Sequence changes in a minibinder against a cacao TF-B3 domain protein

The target was a TF-B3 domain-containing protein from Theobroma cacao.

Target sequence: MREVFVKKVSTVKDKEKGLRISSKEGNLDLLPKGNCELRVQSESGELDLELIQADGDSCIIRGKGWRDFIRHYDLGATVTLYLDDNGSYKLQAGI

Starting binder: SLDELLNKFVPPAQKELFLEAQKKAKEKPKYKELIDRLKEILYKMANASEEEREELMKEFDKVFVKLAELDYDD

A model of the two together, with the target as the first chain:
Amino acid sequence: MREVFVKKVSTVKDKEKGLRISSKEGNLDLLPKGNCELRVQSESGELDLELIQADGDSCIIRGKGWRDFIRHYDLGATVTLYLDDNGSYKLQAGI
Amino acid sequence: SLDELLNKFVPPAQKELFLEAQKKAKEKPKYKELIDRLKEILYKMANASEEEREELMKEFDKVFVKLAELDYDD
Repeated sequence: MREVFVKKVSTVKDKEKGLRISSKEGNLDLLPKGNCELRVQSESGELDLELIQADGDSCIIRGKGWRDFIRHYDLGATVTLYLDDNGSYKLQAGI
Repeated sequence: SLDELLNKFVPPAQKELFLEAQKKAKEKPKYKELIDRLKEILYKMANASEEEREELMKEFDKVFVKLAELDYDD
């Protein structure tokens, strides 16, 4: 299982507008290159995240699936996305 | 119609952000500028060949990055 990204959710904006991920927070080559829905497994069940490309080889994880997942965690939670050996994504959060 | 074009050419992830930004375009000139450009590209794709659409989609995605950045910074 490989880490795709690790980032702390620090602001209300991160929860409501989405979490921007740059190469400093992860290996973005492990994500699809285009704008798409990213299917993930989580403690909240199976979710679809919106993956939106942004400037500087960054992306934003957003949308209803993101909000449904992250509302269960307080600001300061660290979010980790994993890619398993089967090519499935797993999303986790915790302090 | 615009909704038909969005459904035909635009992935669901982009469509949701587009619609959110379109609401903001009513009062925010920077949003209106980008939304108007995106609409222009969509209408061109409706009348384009498959080869022309590939190039128009590349341009659409470039403009969409600017919209995503504007919305994120707002």

All structures and the effects of all changes were computed predictions, not measurements.

The first mutant, E16K/E20A, was predicted to bind far worse than the starting binder, which served as the template. In helix 2, Glu16 had lain against the target's like-charged Glu50, while Glu20 formed a salt bridge with the target's Arg62. Losing that bridge may have outweighed any relief of repulsion, but the mutant could not be placed reliably.

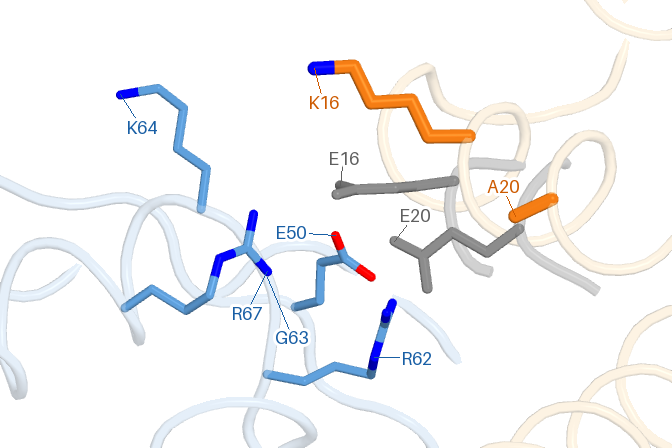
E16K/E20A near target Glu50, Arg62 and Arg67, with old side chains gray, new ones orange and target residues blue. Each close-up shows one of several predicted models, with close polar atoms joined by dashes; only those that persist from model to model count as bonds in the text.

For P12K/A68F, the predicted binding outlook was negative. Pro12 had only grazed the target's Glu37, and Ala68, in helix 4, its Ile52, Gln53 and Ile60. A phenyl ring may have been too bulky there, though the complex was too uncertain to tell.

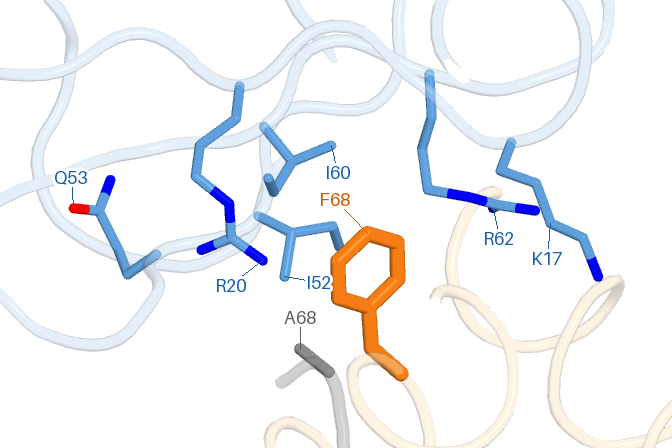
A68F beside target Ile52, Gln53 and Ile60.

The E20S/E69P/D74K mutant was expected to lose much of its affinity, and had no dependable binding position. It removed the acids that paired Glu20 with the target's Arg62 and Glu69 with its Arg20. Proline could also have distorted helix 4, whereas the tail's Asp74 had merely brushed the target's Lys17.

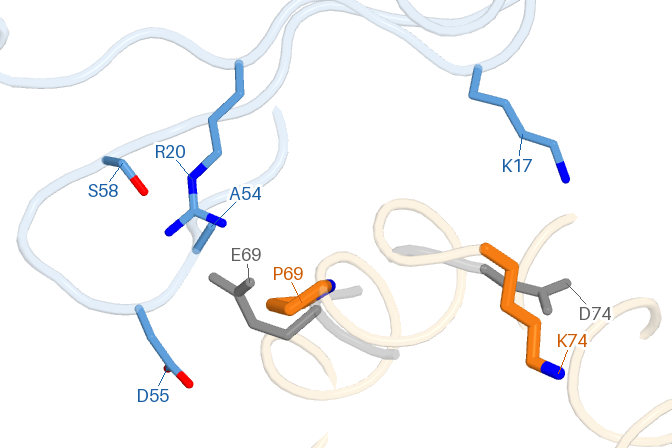
E69P/D74K near target Lys17, Arg20 and Asp55.

The modelled effect of E16Y/L17Y on binding was negative. Large rings replaced the side chains resting on the target's Glu50 and Arg62. Crowding was possible, but no trustworthy structure emerged to confirm it.

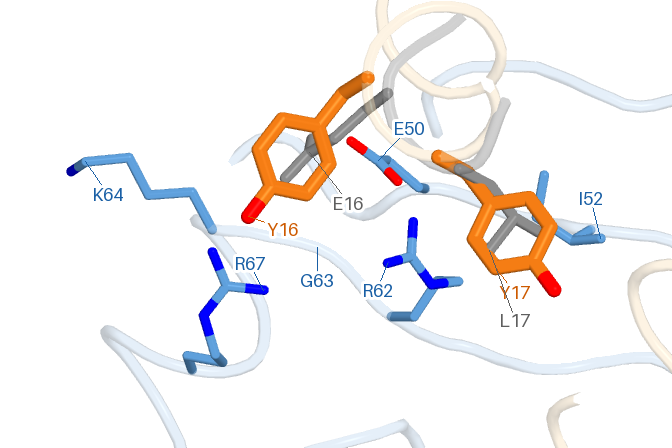
E16Y/L17Y laid onto the template's pose, near target Glu50 and Arg62.

E16M/F64L showed sharply reduced predicted binding, with the binder's position unresolved. Methionine removed the like charge beside the target's Glu50, while leucine replaced the helix 4 ring covering its Ile52, perhaps weakening a hydrophobic contact.

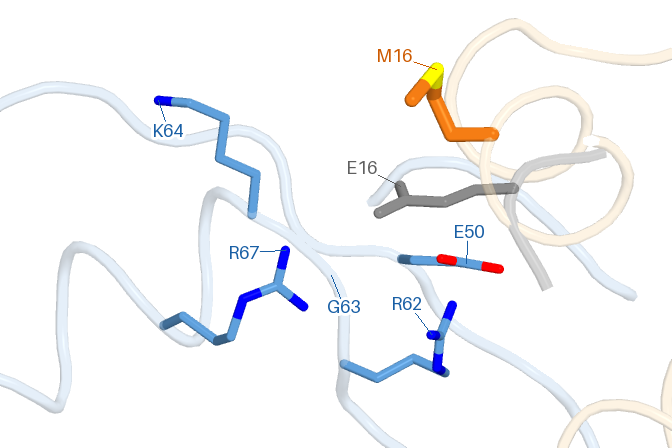
E16M near target Glu50, Arg62 and Arg67.

L2I was computed to be worse than the template. Leu2, in helix 1, had no consistent target contact, and the mutant's placement was uncertain, so the contacts offered no explanation.

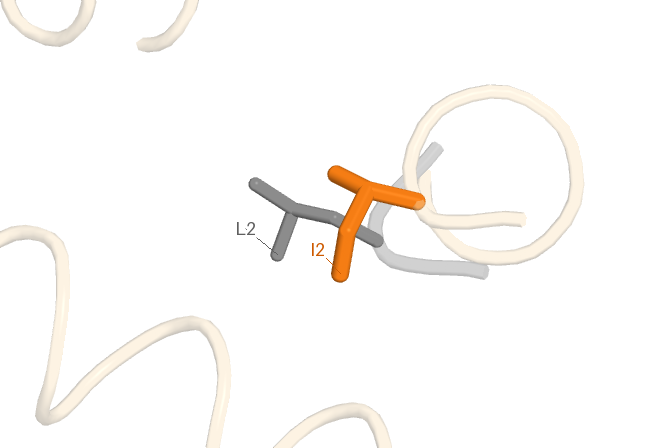
L2I, with no target residue close enough to draw.

The predicted outlook for Q14L was positive, and it became the template. Gln14 in helix 2 had leaned on the target's Asn35, and leucine also reached Cys36 and Glu50. Its nonpolar side chain probably seated the helix better. Nearby, the binder's Ala13 backbone gained a hydrogen bond to the target's Glu37, and Glu16 gained one to the target's Lys64 backbone.

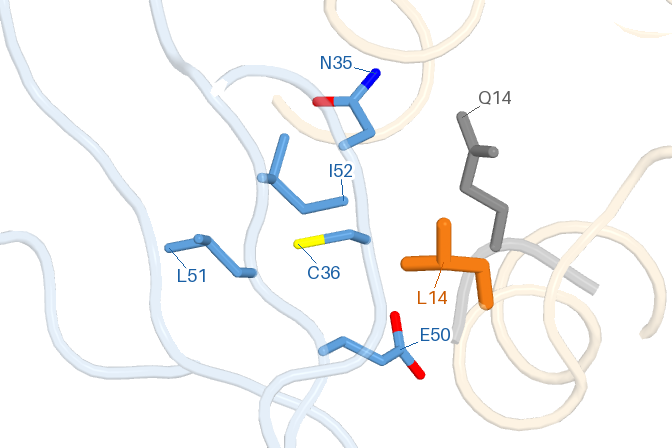
Q14L near target Asn35, Cys36 and Glu50, with the old binder laid onto the new pose.

The E16K/E69Y mutant was predicted to lose affinity. In this template, Glu16 had a salt bridge with the target's Arg67, whereas lysine made no lasting contact. Tyr69 lay against the target's Arg20, Ile52 and Ile60 and hydrogen-bonded to its Ser58, but gave up the Arg20 salt bridge. The new contacts apparently did not make up for the lost charge pairs.

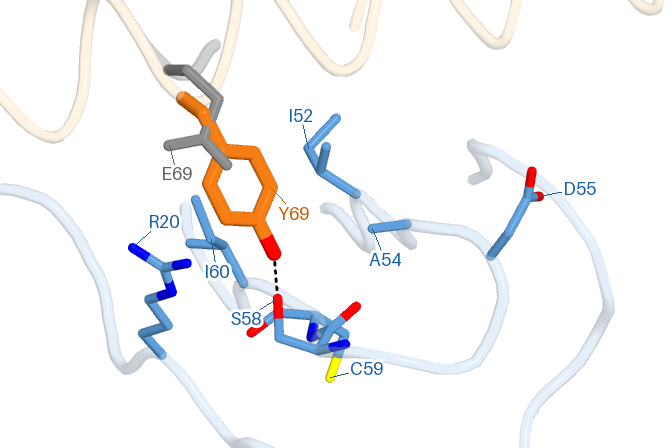
E69Y among target Arg20, Ile52, Ser58 and Ile60.

L17A/E20K had a negative effect on computed binding. Alanine largely withdrew the contact Leu17 had made with the target's Arg62. Glu20 had by now hardly touched that arginine, but lysine put a positive charge near the target's Arg67. The binder's Glu16 also lost its bonds to Arg67 and the Lys64 backbone, suggesting that this basic patch had been disturbed.

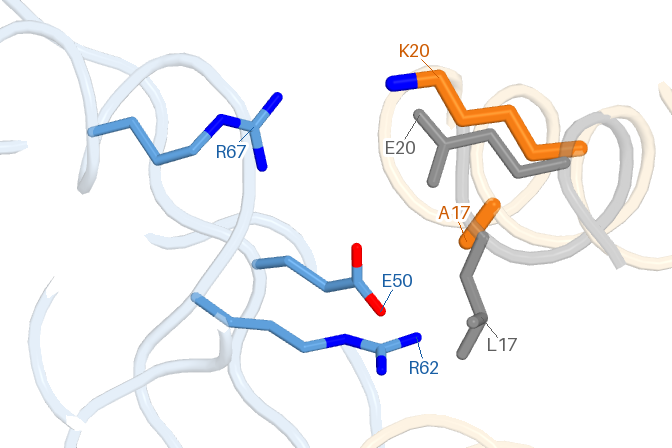
L17A/E20K near target Glu50, Arg62 and Arg67.

A13V/F64Y showed improved binding in the prediction and was carried forward. Valine still met the target's Glu37, though without alanine's backbone hydrogen bond, and extended to Glu50. Tyr64 kept the ring's contacts with the target's Asn35 and Ile52 while adding a hydrogen bond to Glu50. Either the fuller packing or the new hydroxyl could have been responsible.

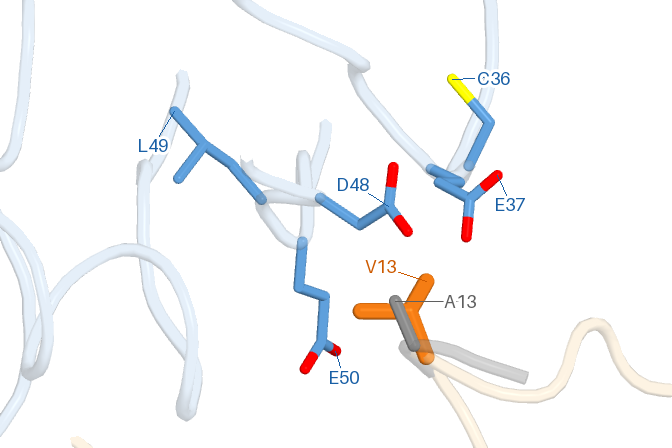
A13V near target Glu37, Asp48 and Glu50.

Against that template, M57K/F60Y/V65S was predicted to be better, and replaced it. Positions 57 and 60 in helix 4 had no regular target contact before or after. Val65 had rested on the target's Ala54, whereas serine hydrogen-bonded to Asn35 and the Gln53 backbone. A small polar group plausibly suited this strand, although indirect help from the other changes could not be excluded.

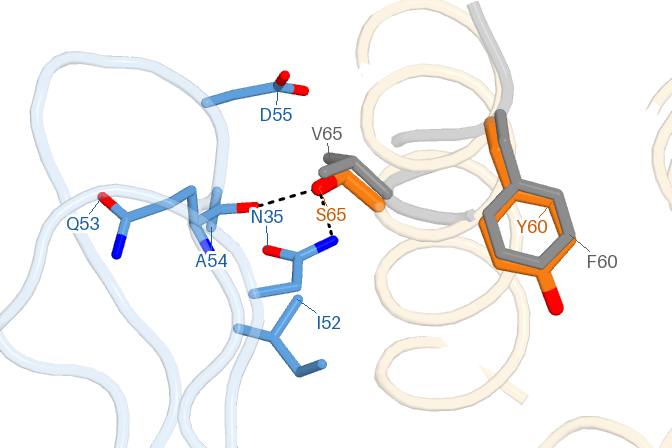
V65S/F60Y with target Asn35, Gln53 and Ala54.

The computed outlook for V13T/E16F/E69N was strongly negative. Threonine kept valine's contacts and added hydrogen bonds to the target's Glu37. However, Phe16 lost the bonds to the target's Arg67 and Lys64 backbone, only skimming Glu50. Asn69 reduced the salt bridge with the target's Arg20 to a hydrogen bond and lost the bond to its Asp55 backbone. Removing both acids was the likeliest cause.

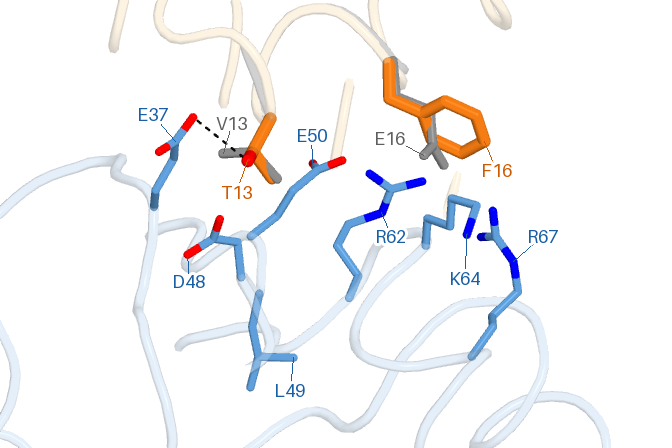
V13T/E16F near target Glu37, Glu50, Lys64 and Arg67.

The L14S/D71Y mutant was expected to gain affinity and became the template. Serine traded leucine's broader packing for a hydrogen bond to the target's Glu50. Tyr71 in helix 4 kept the backbone hydrogen bond to the target's Lys17 but replaced aspartate's salt bridge with contact along the lysine, whose long carbon chain can suit a ring. The binder's Val13 also reached the target's Asp48, and Tyr72 bonded to its Asp14. Neither change could be credited alone.

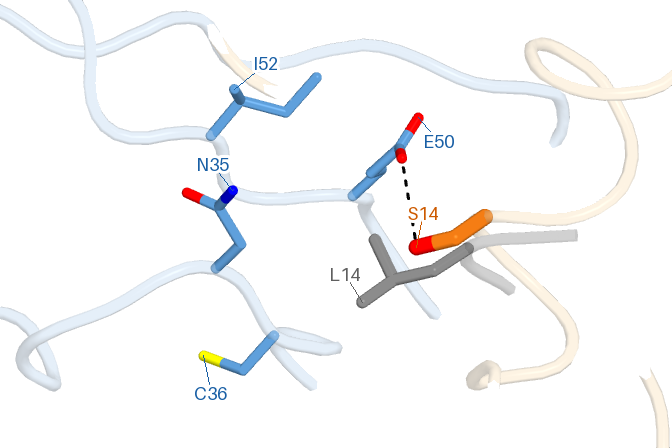
L14S near target Asn35, Cys36 and Glu50.

The predicted effect of E16D/Y72N was negative. Aspartate retained Glu16's salt bridges with the target's Arg62 and Arg67 but sat near the like charge of Glu50. Tyr72 had spread across the target's Lys13, Lys17, Gly18, Arg20 and Ile60. Asparagine bonded to the Gly18 backbone but lost Lys13, Arg20 and the Asp14 hydrogen bond. Repulsion, reduced coverage or both may have mattered.

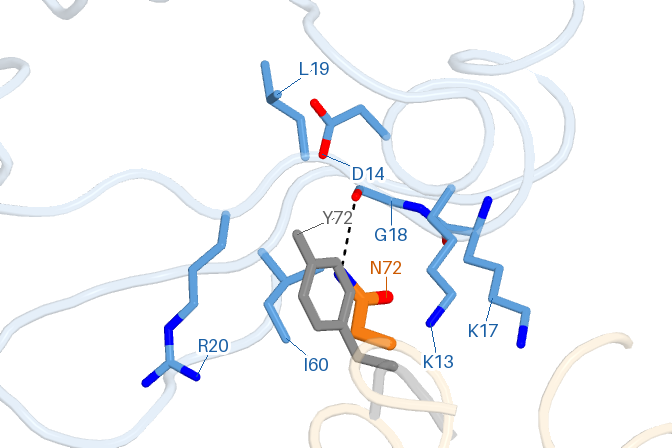
Y72N among target Lys13, Asp14, Gly18, Arg20 and Ile60.

L17Q/D61E/D74A showed greatly reduced modelled binding. Leu17 had only lightly met the target's Ile52 and Arg62, Asp61 in helix 4 had lain against its Asn35, and Asp74 had bonded to its Lys17. The hydrogen bonds from positions 61 and 74 used the binder's backbone and need not have been lost, so without a reliable complex the large drop remained unexplained.

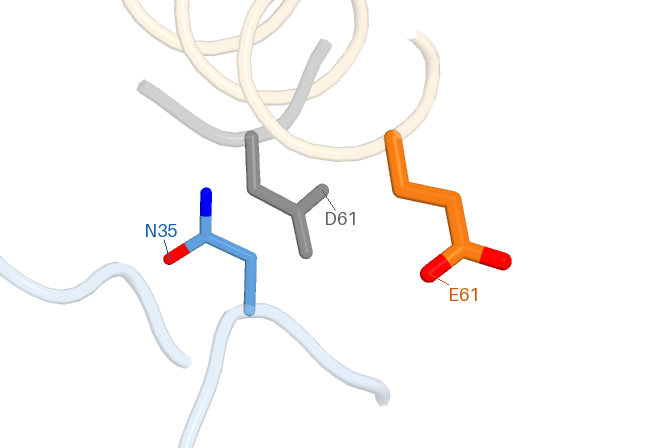
D61E laid onto the template's pose, beside target Asn35.

Y72W was computed to be about equivalent to the template, which was kept. Tryptophan covered the same target residues as tyrosine, exchanging the Asp14 hydrogen bond for one to the Gly18 backbone. Either ring seemed to fit, and the Asp14 bond appeared replaceable.

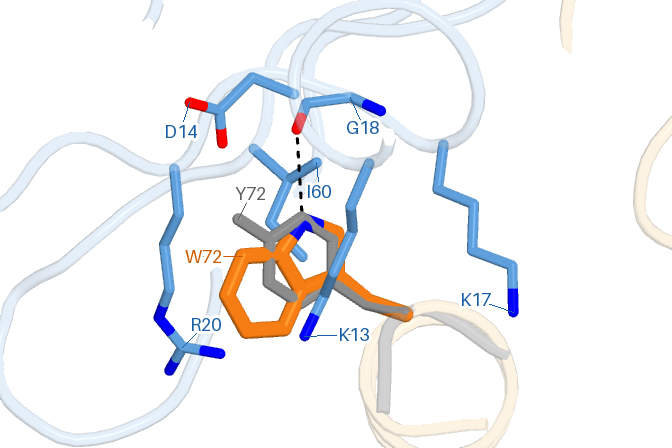
Y72W among target Lys13, Asp14, Lys17, Gly18, Arg20 and Ile60.

For Y71Q, the predicted outlook was negative. Glutamine kept the backbone hydrogen bond to the target's Lys17 but lost the side-chain packing. The binder's Glu16 also lost its bridge to the target's Arg62, and Tyr72 its bond to Asp14, although Asp73 gained a bridge to the target's Lys13. As a lone change, this suggested that the ring helped hold the interface in place.

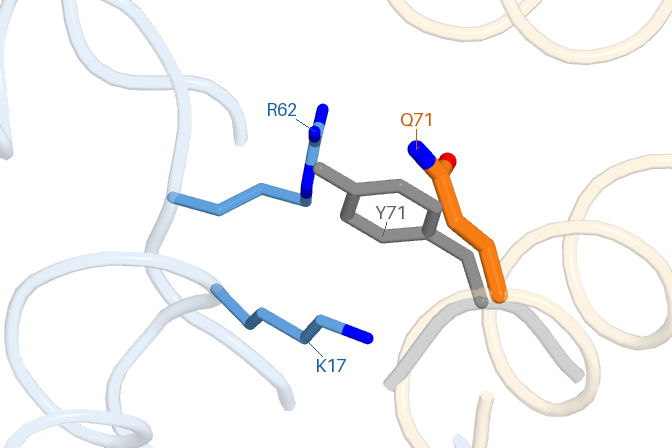
Y71Q near target Lys17 and Arg62.

The L17E/E69Q/Y72E mutant was predicted to roughly keep its affinity, and the template stayed. Glu17, though close to the target's Glu50, formed a salt bridge with Arg67 as the binder's Glu16 lost both of its own. Gln69 held the target's Arg20 by a hydrogen bond, while Glu72 covered less surface than tyrosine but took over the salt bridge to it. Handing these charge pairs to nearby positions probably offset the losses.

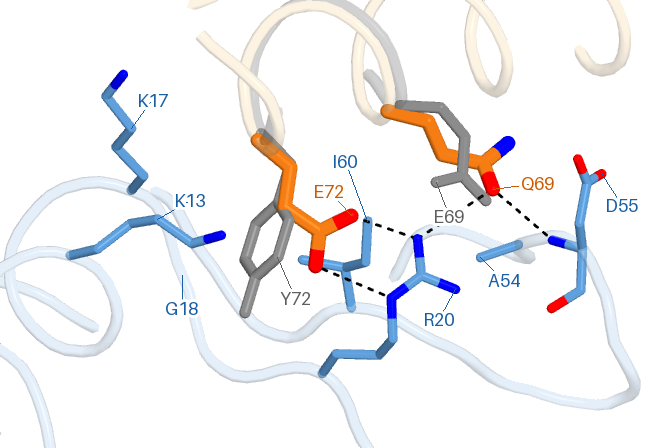
Y72E/E69Q near target Lys13, Arg20, Asp55 and Ile60.

The best design overall was the template established by L14S/D71Y. It carried A13V/Q14S/M57K/F60Y/F64Y/V65S/D71Y relative to the start, had a confidently modelled interface and was predicted to bind far better.

Final binder: SLDELLNKFVPPVSKELFLEAQKKAKEKPKYKELIDRLKEILYKMANASEEEREELKKEYDKVYSKLAELYYDD

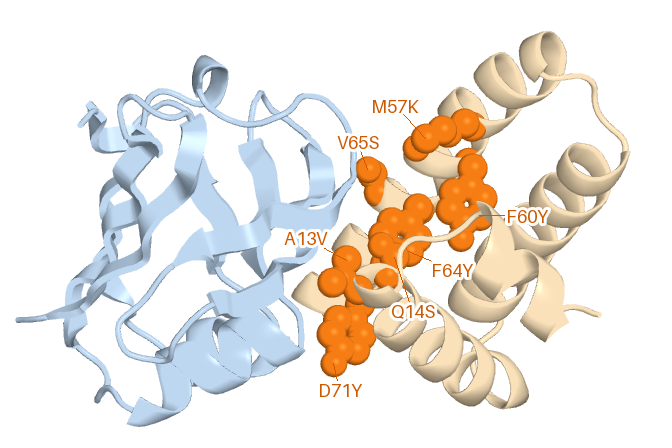
The final complex, with the target pale blue, the binder pale orange and side chains that differ from the start as orange spheres.

The predictions favored a binder that met this target with helices 2 and 4. On helix 2, that meant valine at 13 against the target's Glu37, Asp48 and Glu50, leucine or serine at 14 near Glu50, and glutamate at 16 facing Arg62 and Arg67. On helix 4, it meant tyrosine at 64 covering the target's Ile52 and bonding to Glu50, alanine at 68, and serine at 65 bonding to Asn35 and the Gln53 backbone. Glutamate at 69 paired with the target's Arg20, tyrosine at 71 lay along Lys17, and tyrosine or tryptophan at 72 spanned the surface from Lys13 to Ile60.

The predictions disfavored leaving the target's Arg20 and Arg67 without acidic partners, though those partners could move to positions 72 and 17. They also argued against glutamine at 71 and isoleucine at 2 and, less surely, lysine at 16 or 20, bulk at 68 and proline within helix 4. Most of these preferences came from combined changes, so they were firmer for the combinations than for any single residue.